# How a nanobody meets a proline-centered patch on a HIT domain protein

A single proline is the landmark of this site. It sits in an exposed loop, it is rigid and greasy, and in the starting model four separate binder side chains rest against it. The target is a HIT domain-containing protein from the Patescibacteria group, and the binder is a nanobody. Every structure and every binding outcome described here is the output of a structure prediction model, not a laboratory measurement.

Target sequence: MENCIFCKIVKKEIPCVKVYEDENFLAFLDIEPVMDGHLLIIPKEHVVWMQDAEDETISEIFKLSKKLMHAQKISLGCDYVVISVVGKDVPHFHVHLIPRLLNDKFSNWPTKKYQGEEANKIAEKISSAL

Starting nanobody sequence: QVQLQESGGGLVQAGGSLRLSCAASGSVFRIFVMGWYRQAPGKEREFVAGIFENGIKVYADSVKGRFTISRDNDTVYLQMNSLKPEDTAVYYCAAFLVDREEGGKVTDYWGQGTQVTVSS

Residue numbers simply count along each chain as shown, without an antibody numbering scheme.

The proline is Pro15 of the target. Val33 (CDR1), Phe52 and Val58 (CDR2) and the framework residue Phe47 of the binder all touch it. Around it lie the target's Ile14, Ile5 and Ile31, which are greasy, and Glu32, which is negatively charged. Binder CDR3 runs past target residues Asn3, Ile5 and Ile14. The starting nanobody is the first working design. Each mutant below is compared with the working design of the moment, and replaces it only if its predicted affinity is higher.

## CDR3 at Ile14 and CDR2 at Ile31

Binder Phe96 is in CDR3. What happens in the F96L mutant, where a branched aliphatic side chain takes the place of an aromatic ring?

Result: predicted affinity falls sharply, so the working design is unchanged. Phe96 lies against the target's Ile14, and Leu96 still does. Elsewhere, binder Val33 loses Pro15 and binder Lys105 loses Asn3, while binder Glu53 is no longer close to Glu32. Leucine is smaller and has no flat ring, which may explain part of the loss.

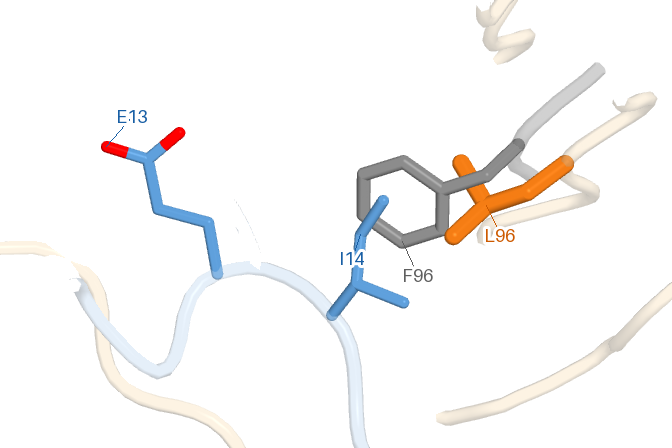
F96L in close-up, with the old side chain gray, the new one orange, and the target's Glu13 and Ile14 blue. Dashes in these pictures mark polar contacts in a single prediction; only those that persist from model to model count as bonds in the text.

Binder Phe52 is in CDR2. How does the F52Q mutant fare, with a polar amide in place of the ring?

Result: much lower predicted affinity, and the replacement is dropped. Phe52 touches both Pro15 and Ile31 of the target; Gln52 keeps only Ile31. Binder Ile56, itself unchanged, also loses its contact with Ile31. A polar chain is probably a poor partner for two greasy residues.

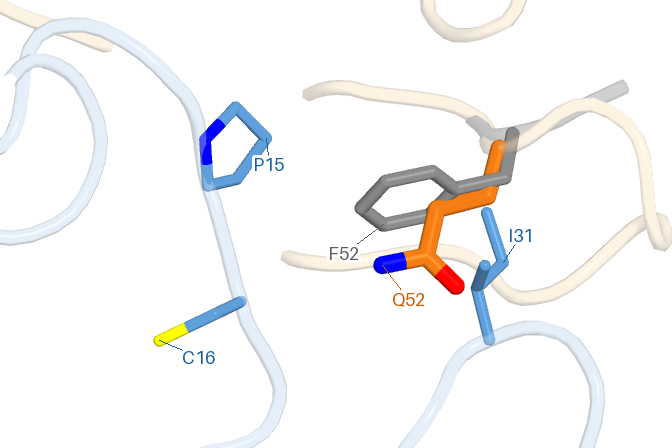
F52Q in close-up, with the target's Pro15, Cys16 and Ile31.

Ile56 is also in CDR2. What does the I56D mutant do, when a greasy side chain becomes a short, negatively charged one?

Result: again predicted affinity falls by a large margin, and Ile56 stays. In the working design it rests against the target's Ile31, whereas Asp56 has no lasting contact with the target. The likely reason is that a charged group gains nothing from a greasy isoleucine.

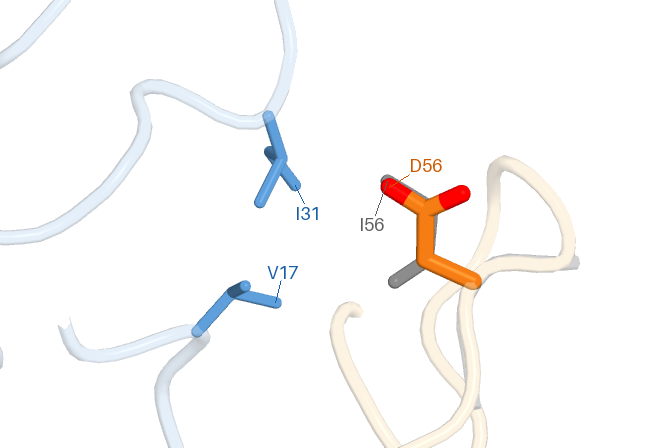
I56D in close-up, with the target's Val17 and Ile31.

## Ile14 again, then Glu32

Back at CDR3 position 96, does the F96M mutant, with a long and flexible side chain, do the job of phenylalanine?

Result: predicted affinity is lower, plainly though not drastically, and Phe96 is kept. Met96 touches the target's Ile14 just as Phe96 does, so the list of contacts doesn't account for the drop. One inference is that a flexible chain fills this spot less well than a rigid ring.

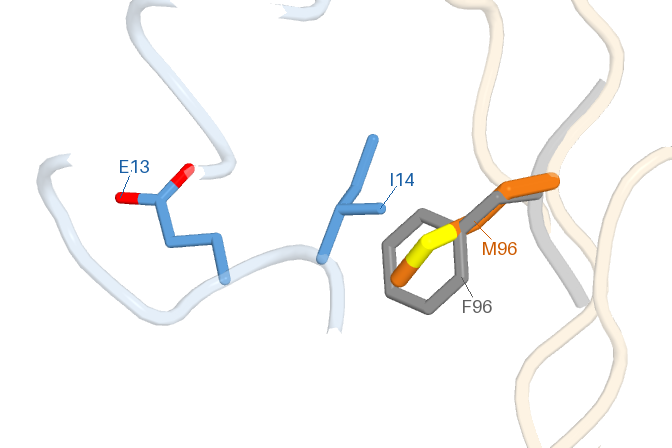
F96M in close-up, with the target's Glu13 and Ile14.

Binder Glu53, in CDR2, is next. What is the effect of E53Y, which trades a negative charge for a neutral aromatic ring with a hydroxyl group?

Result: predicted affinity rises clearly, and this mutant becomes the working design. Glu53 sits close to the target's Glu32, so two negative charges face each other. Tyr53 instead forms a hydrogen bond with Glu32 and lies against it. Relief from the repulsion, together with the new contacts, probably accounts for the gain.

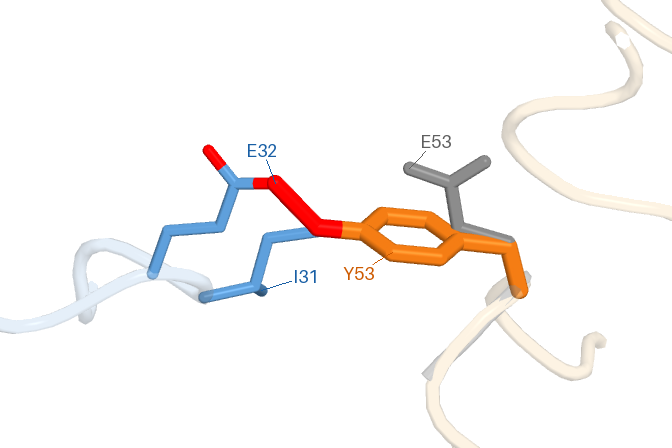
E53Y in close-up, with the target's Ile31 and Glu32.

## CDR3 at Asp89 and CDR2 at Ile31

Binder Gly104, in CDR3, has no side chain. In the working design, which now carries Tyr53, its backbone hydrogen-bonds with the backbone of the target's Asp89. What does the G104K mutant change by adding a long, positively charged chain?

Result: next to nothing, as predicted affinity is about the same, and Gly104 remains. The backbone bond to Asp89 is lost, and Lys104 lies against the target's Val90 instead. The loss and the gain may roughly cancel.

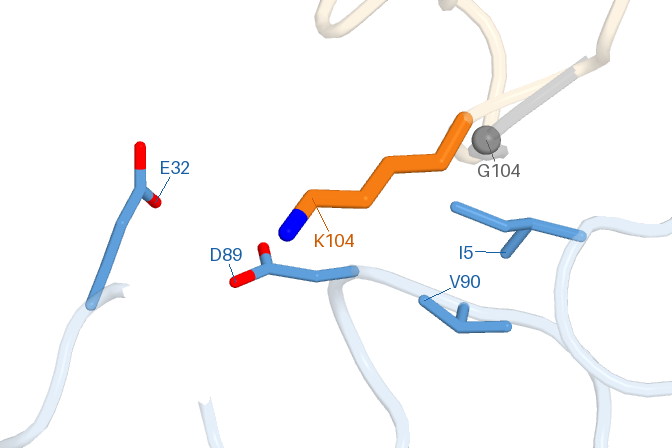
G104K in close-up, with the target's Ile5, Glu32, Asp89 and Val90.

Binder Asn54 neighbors the new Tyr53 in CDR2. Does a second tyrosine beside it, in the N54Y mutant, strengthen the contact?

Result: no, predicted affinity drops steeply, and the working design keeps Asn54. The Asn54 side chain hydrogen-bonds to the backbone of the target's Ile31, and that bond disappears. Tyr54 does touch Ile31 and Glu32 and bonds to Glu32, but Tyr53 no longer rests against Glu32. It seems that the bulky newcomer competes with Tyr53 and gives up a specific polar bond.

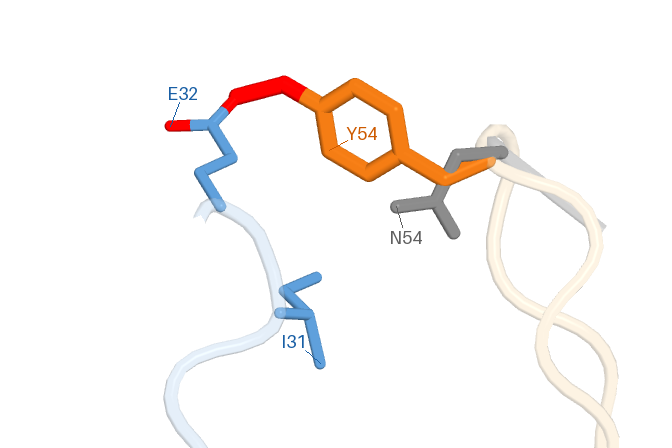
N54Y in close-up, with the target's Ile31 and Glu32.

At position 104 once more, what does the G104R mutant bring, given that arginine is also long and positively charged?

Result: predicted affinity barely changes, so Gly104 is retained. Arg104 forms salt bridges with the target's Glu32 and Asp89 and touches Val90, while the backbone bond to Asp89 is lost. The contacts look richer, yet the prediction shows no benefit; the cost of stripping water from charged groups may offset them.

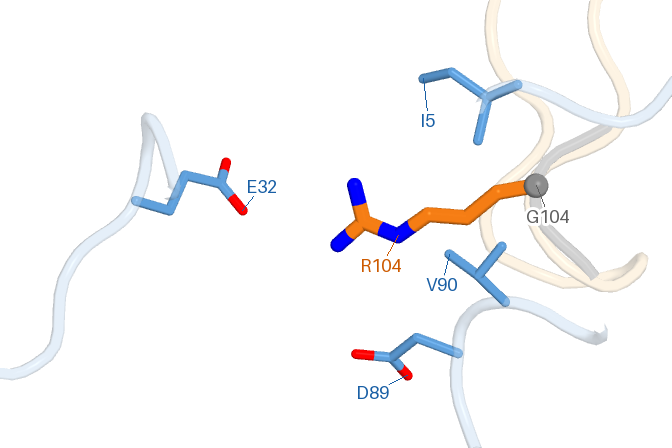
G104R in close-up, with the target's Ile5, Glu32, Asp89 and Val90.

## CDR3 at Asn3 and Ile5, CDR2 at Pro15

Binder Val106, in CDR3, touches the target's Ile5, Lys8 and Ile14, and its backbone hydrogen-bonds with that of Asn3. Is there room for a much larger ring in the V106Y mutant?

Result: predicted affinity is lower, and valine stays in the working design. Tyr106 touches Asn3, Lys8 and Ile14 but loses Ile5 and the backbone bond to Asn3. Binder Val33 also comes away from Pro15. Tyrosine is probably too bulky here, disturbing contacts that the compact valine allows.

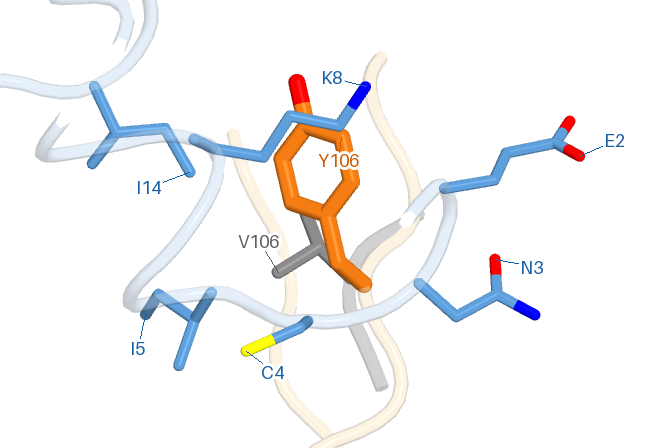
V106Y in close-up, with the target's Glu2, Asn3, Cys4, Ile5, Lys8 and Ile14.

Binder Val58, in CDR2, touches the target's Pro15. What follows when it becomes a proline in the V58P mutant?

Result: a clear drop in predicted affinity, and the replacement is not carried forward. Pro58 still touches Pro15, so the contacts leave the result unexplained. Proline restricts the backbone of its own chain, and that may be the cost.

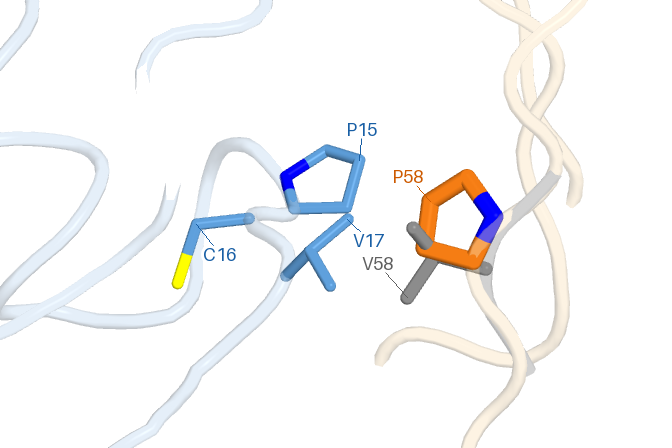
V58P in close-up, with the target's Pro15, Cys16 and Val17.

Glutamine at CDR2 position 52 changed both polarity and shape. What if the side chain stays greasy, as in the F52L mutant?

Result: predicted affinity falls heavily here too, and Phe52 is kept. Leu52 holds on to the target's Ile31 but, like Gln52, loses Pro15. Since a greasy residue also fails, the size and flatness of the ring appear to matter, not just its dislike of water.

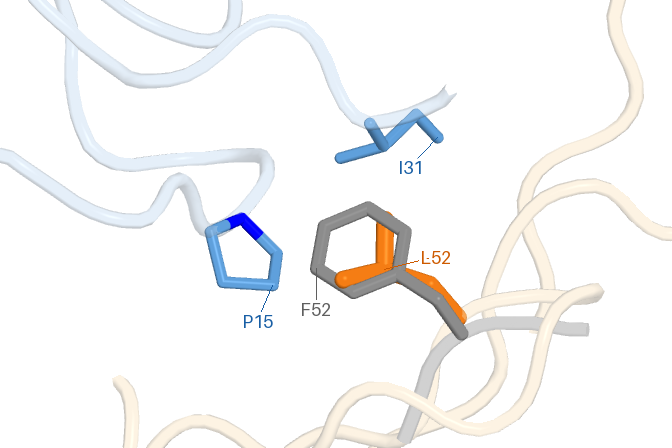
F52L in close-up, with the target's Pro15 and Ile31.

## CDR1 at Ile5 and Ile31, CDR3 from Ile14 to Val90

Binder Phe32, in CDR1, lies against the target's Ile5 and Ile31. Can a smaller greasy side chain replace it, as in the F32V mutant?

Result: the prediction says no; affinity is lower, and the working design does not change. Val32 makes no steady contact with the target, so both isoleucines lose this partner. Valine is probably just too short to reach them.

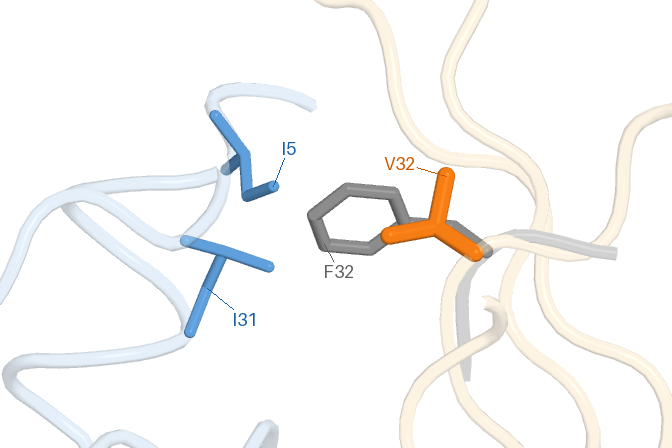
F32V in close-up, with the target's Ile5 and Ile31.

CDR3 position 96 has been tried with two aliphatic chains. How does the F96H mutant compare, with a ring that is smaller and more polar?

Result: predicted affinity is essentially level, and Phe96 stays. His96 touches the target's Ile14 as phenylalanine does, and elsewhere binder Asp108 gains a salt bridge with the target's Lys8. A flat ring may be what this position needs, though the new salt bridge could be masking a small loss.

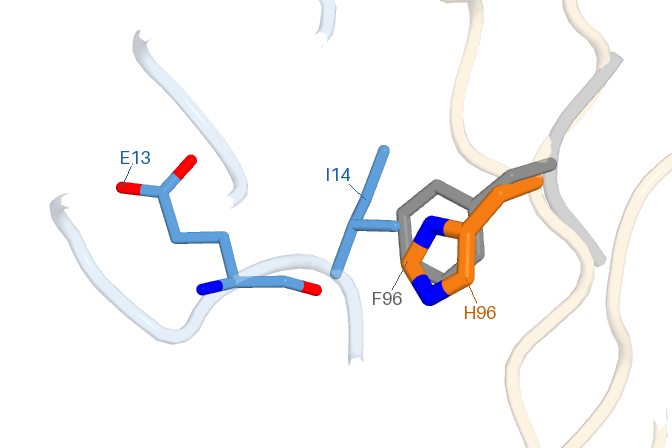
F96H in close-up, with the target's Glu13 and Ile14.

Binder Arg100, in CDR3, forms a salt bridge with the target's Glu32. What does the R100Y mutant lose, or gain, by giving up that charge?

Result: neither shows, because predicted affinity is about the same, and Arg100 remains. The salt bridge goes, and Tyr100 lies against the target's Asp89 and Val90 instead. Aromatic contact seems to make up for the lost charge pairing.

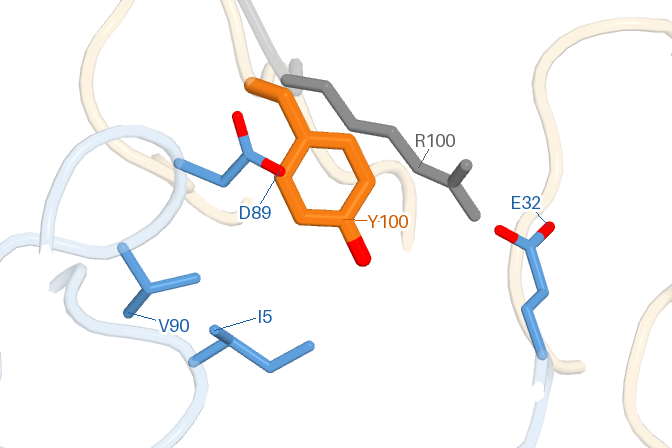
R100Y in close-up, with the target's Ile5, Glu32, Asp89 and Val90.

Lysine and arginine have both been tried at CDR3 position 104. What does a large, mostly greasy ring system do there, in the G104W mutant?

Result: predicted affinity is higher, clearly so, and this mutant becomes the working design. The backbone bond between Gly104 and Asp89 is lost, but Trp104 touches the target's Ile5, Asp89 and Val90. Neither charged chain reached Ile5, so broad aromatic contact probably explains the gain.

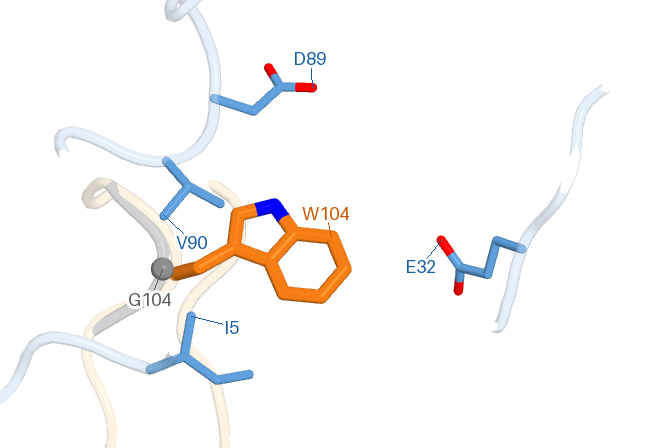
G104W in close-up, with the target's Ile5, Glu32, Asp89 and Val90.

The overall best is therefore the nanobody with E53Y and G104W together. Its predicted affinity is far higher than that of the starting design, and the model is confident of the interface.

Final nanobody sequence: QVQLQESGGGLVQAGGSLRLSCAASGSVFRIFVMGWYRQAPGKEREFVAGIFYNGIKVYADSVKGRFTISRDNDTVYLQMNSLKPEDTAVYYCAAFLVDREEGWKVTDYWGQGTQVTVSS

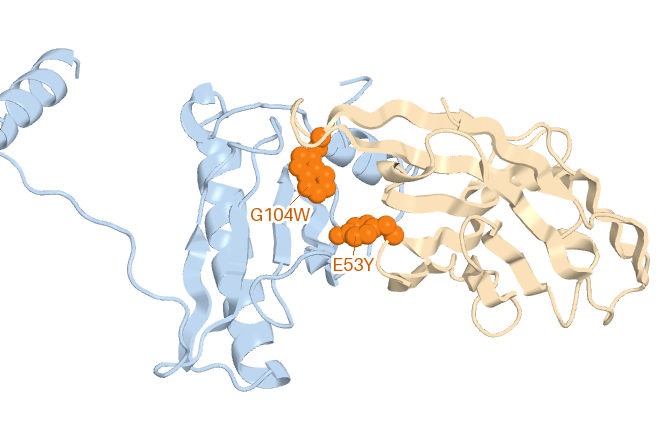
The whole final complex, with the target pale blue, the binder pale orange, and the side chains that differ from the start shown as orange spheres.

## What this target wants from a binder

The predictions favor an aromatic, greasy surface with a few well-placed polar bonds. Phenylalanine at position 52 spans the target's Pro15 and Ile31, and both replacements tried there lose Pro15 and much predicted affinity. Position 56 needs a greasy side chain for Ile31, at least in preference to aspartate, and position 32 needs one long enough to reach Ile5 and Ile31. At position 96, facing Ile14, a ring is favored: histidine holds level, while leucine and methionine do not.

Near Glu32, the model favors tyrosine over glutamate at position 53, and a compact asparagine at 54 that bonds to the backbone of Ile31. At position 104, beside Asp89 and Val90, broad aromatic surface helps where positive charge alone does not. Position 100 tolerates either arginine or tyrosine.

What to avoid is negative charge near Glu32, bulk at positions 54 and 106, and proline at 58, although the reason for that last one is unclear. Val33, Tyr37, Phe47 and Lys105 also touch the target, but they were never varied, so their importance remains untested.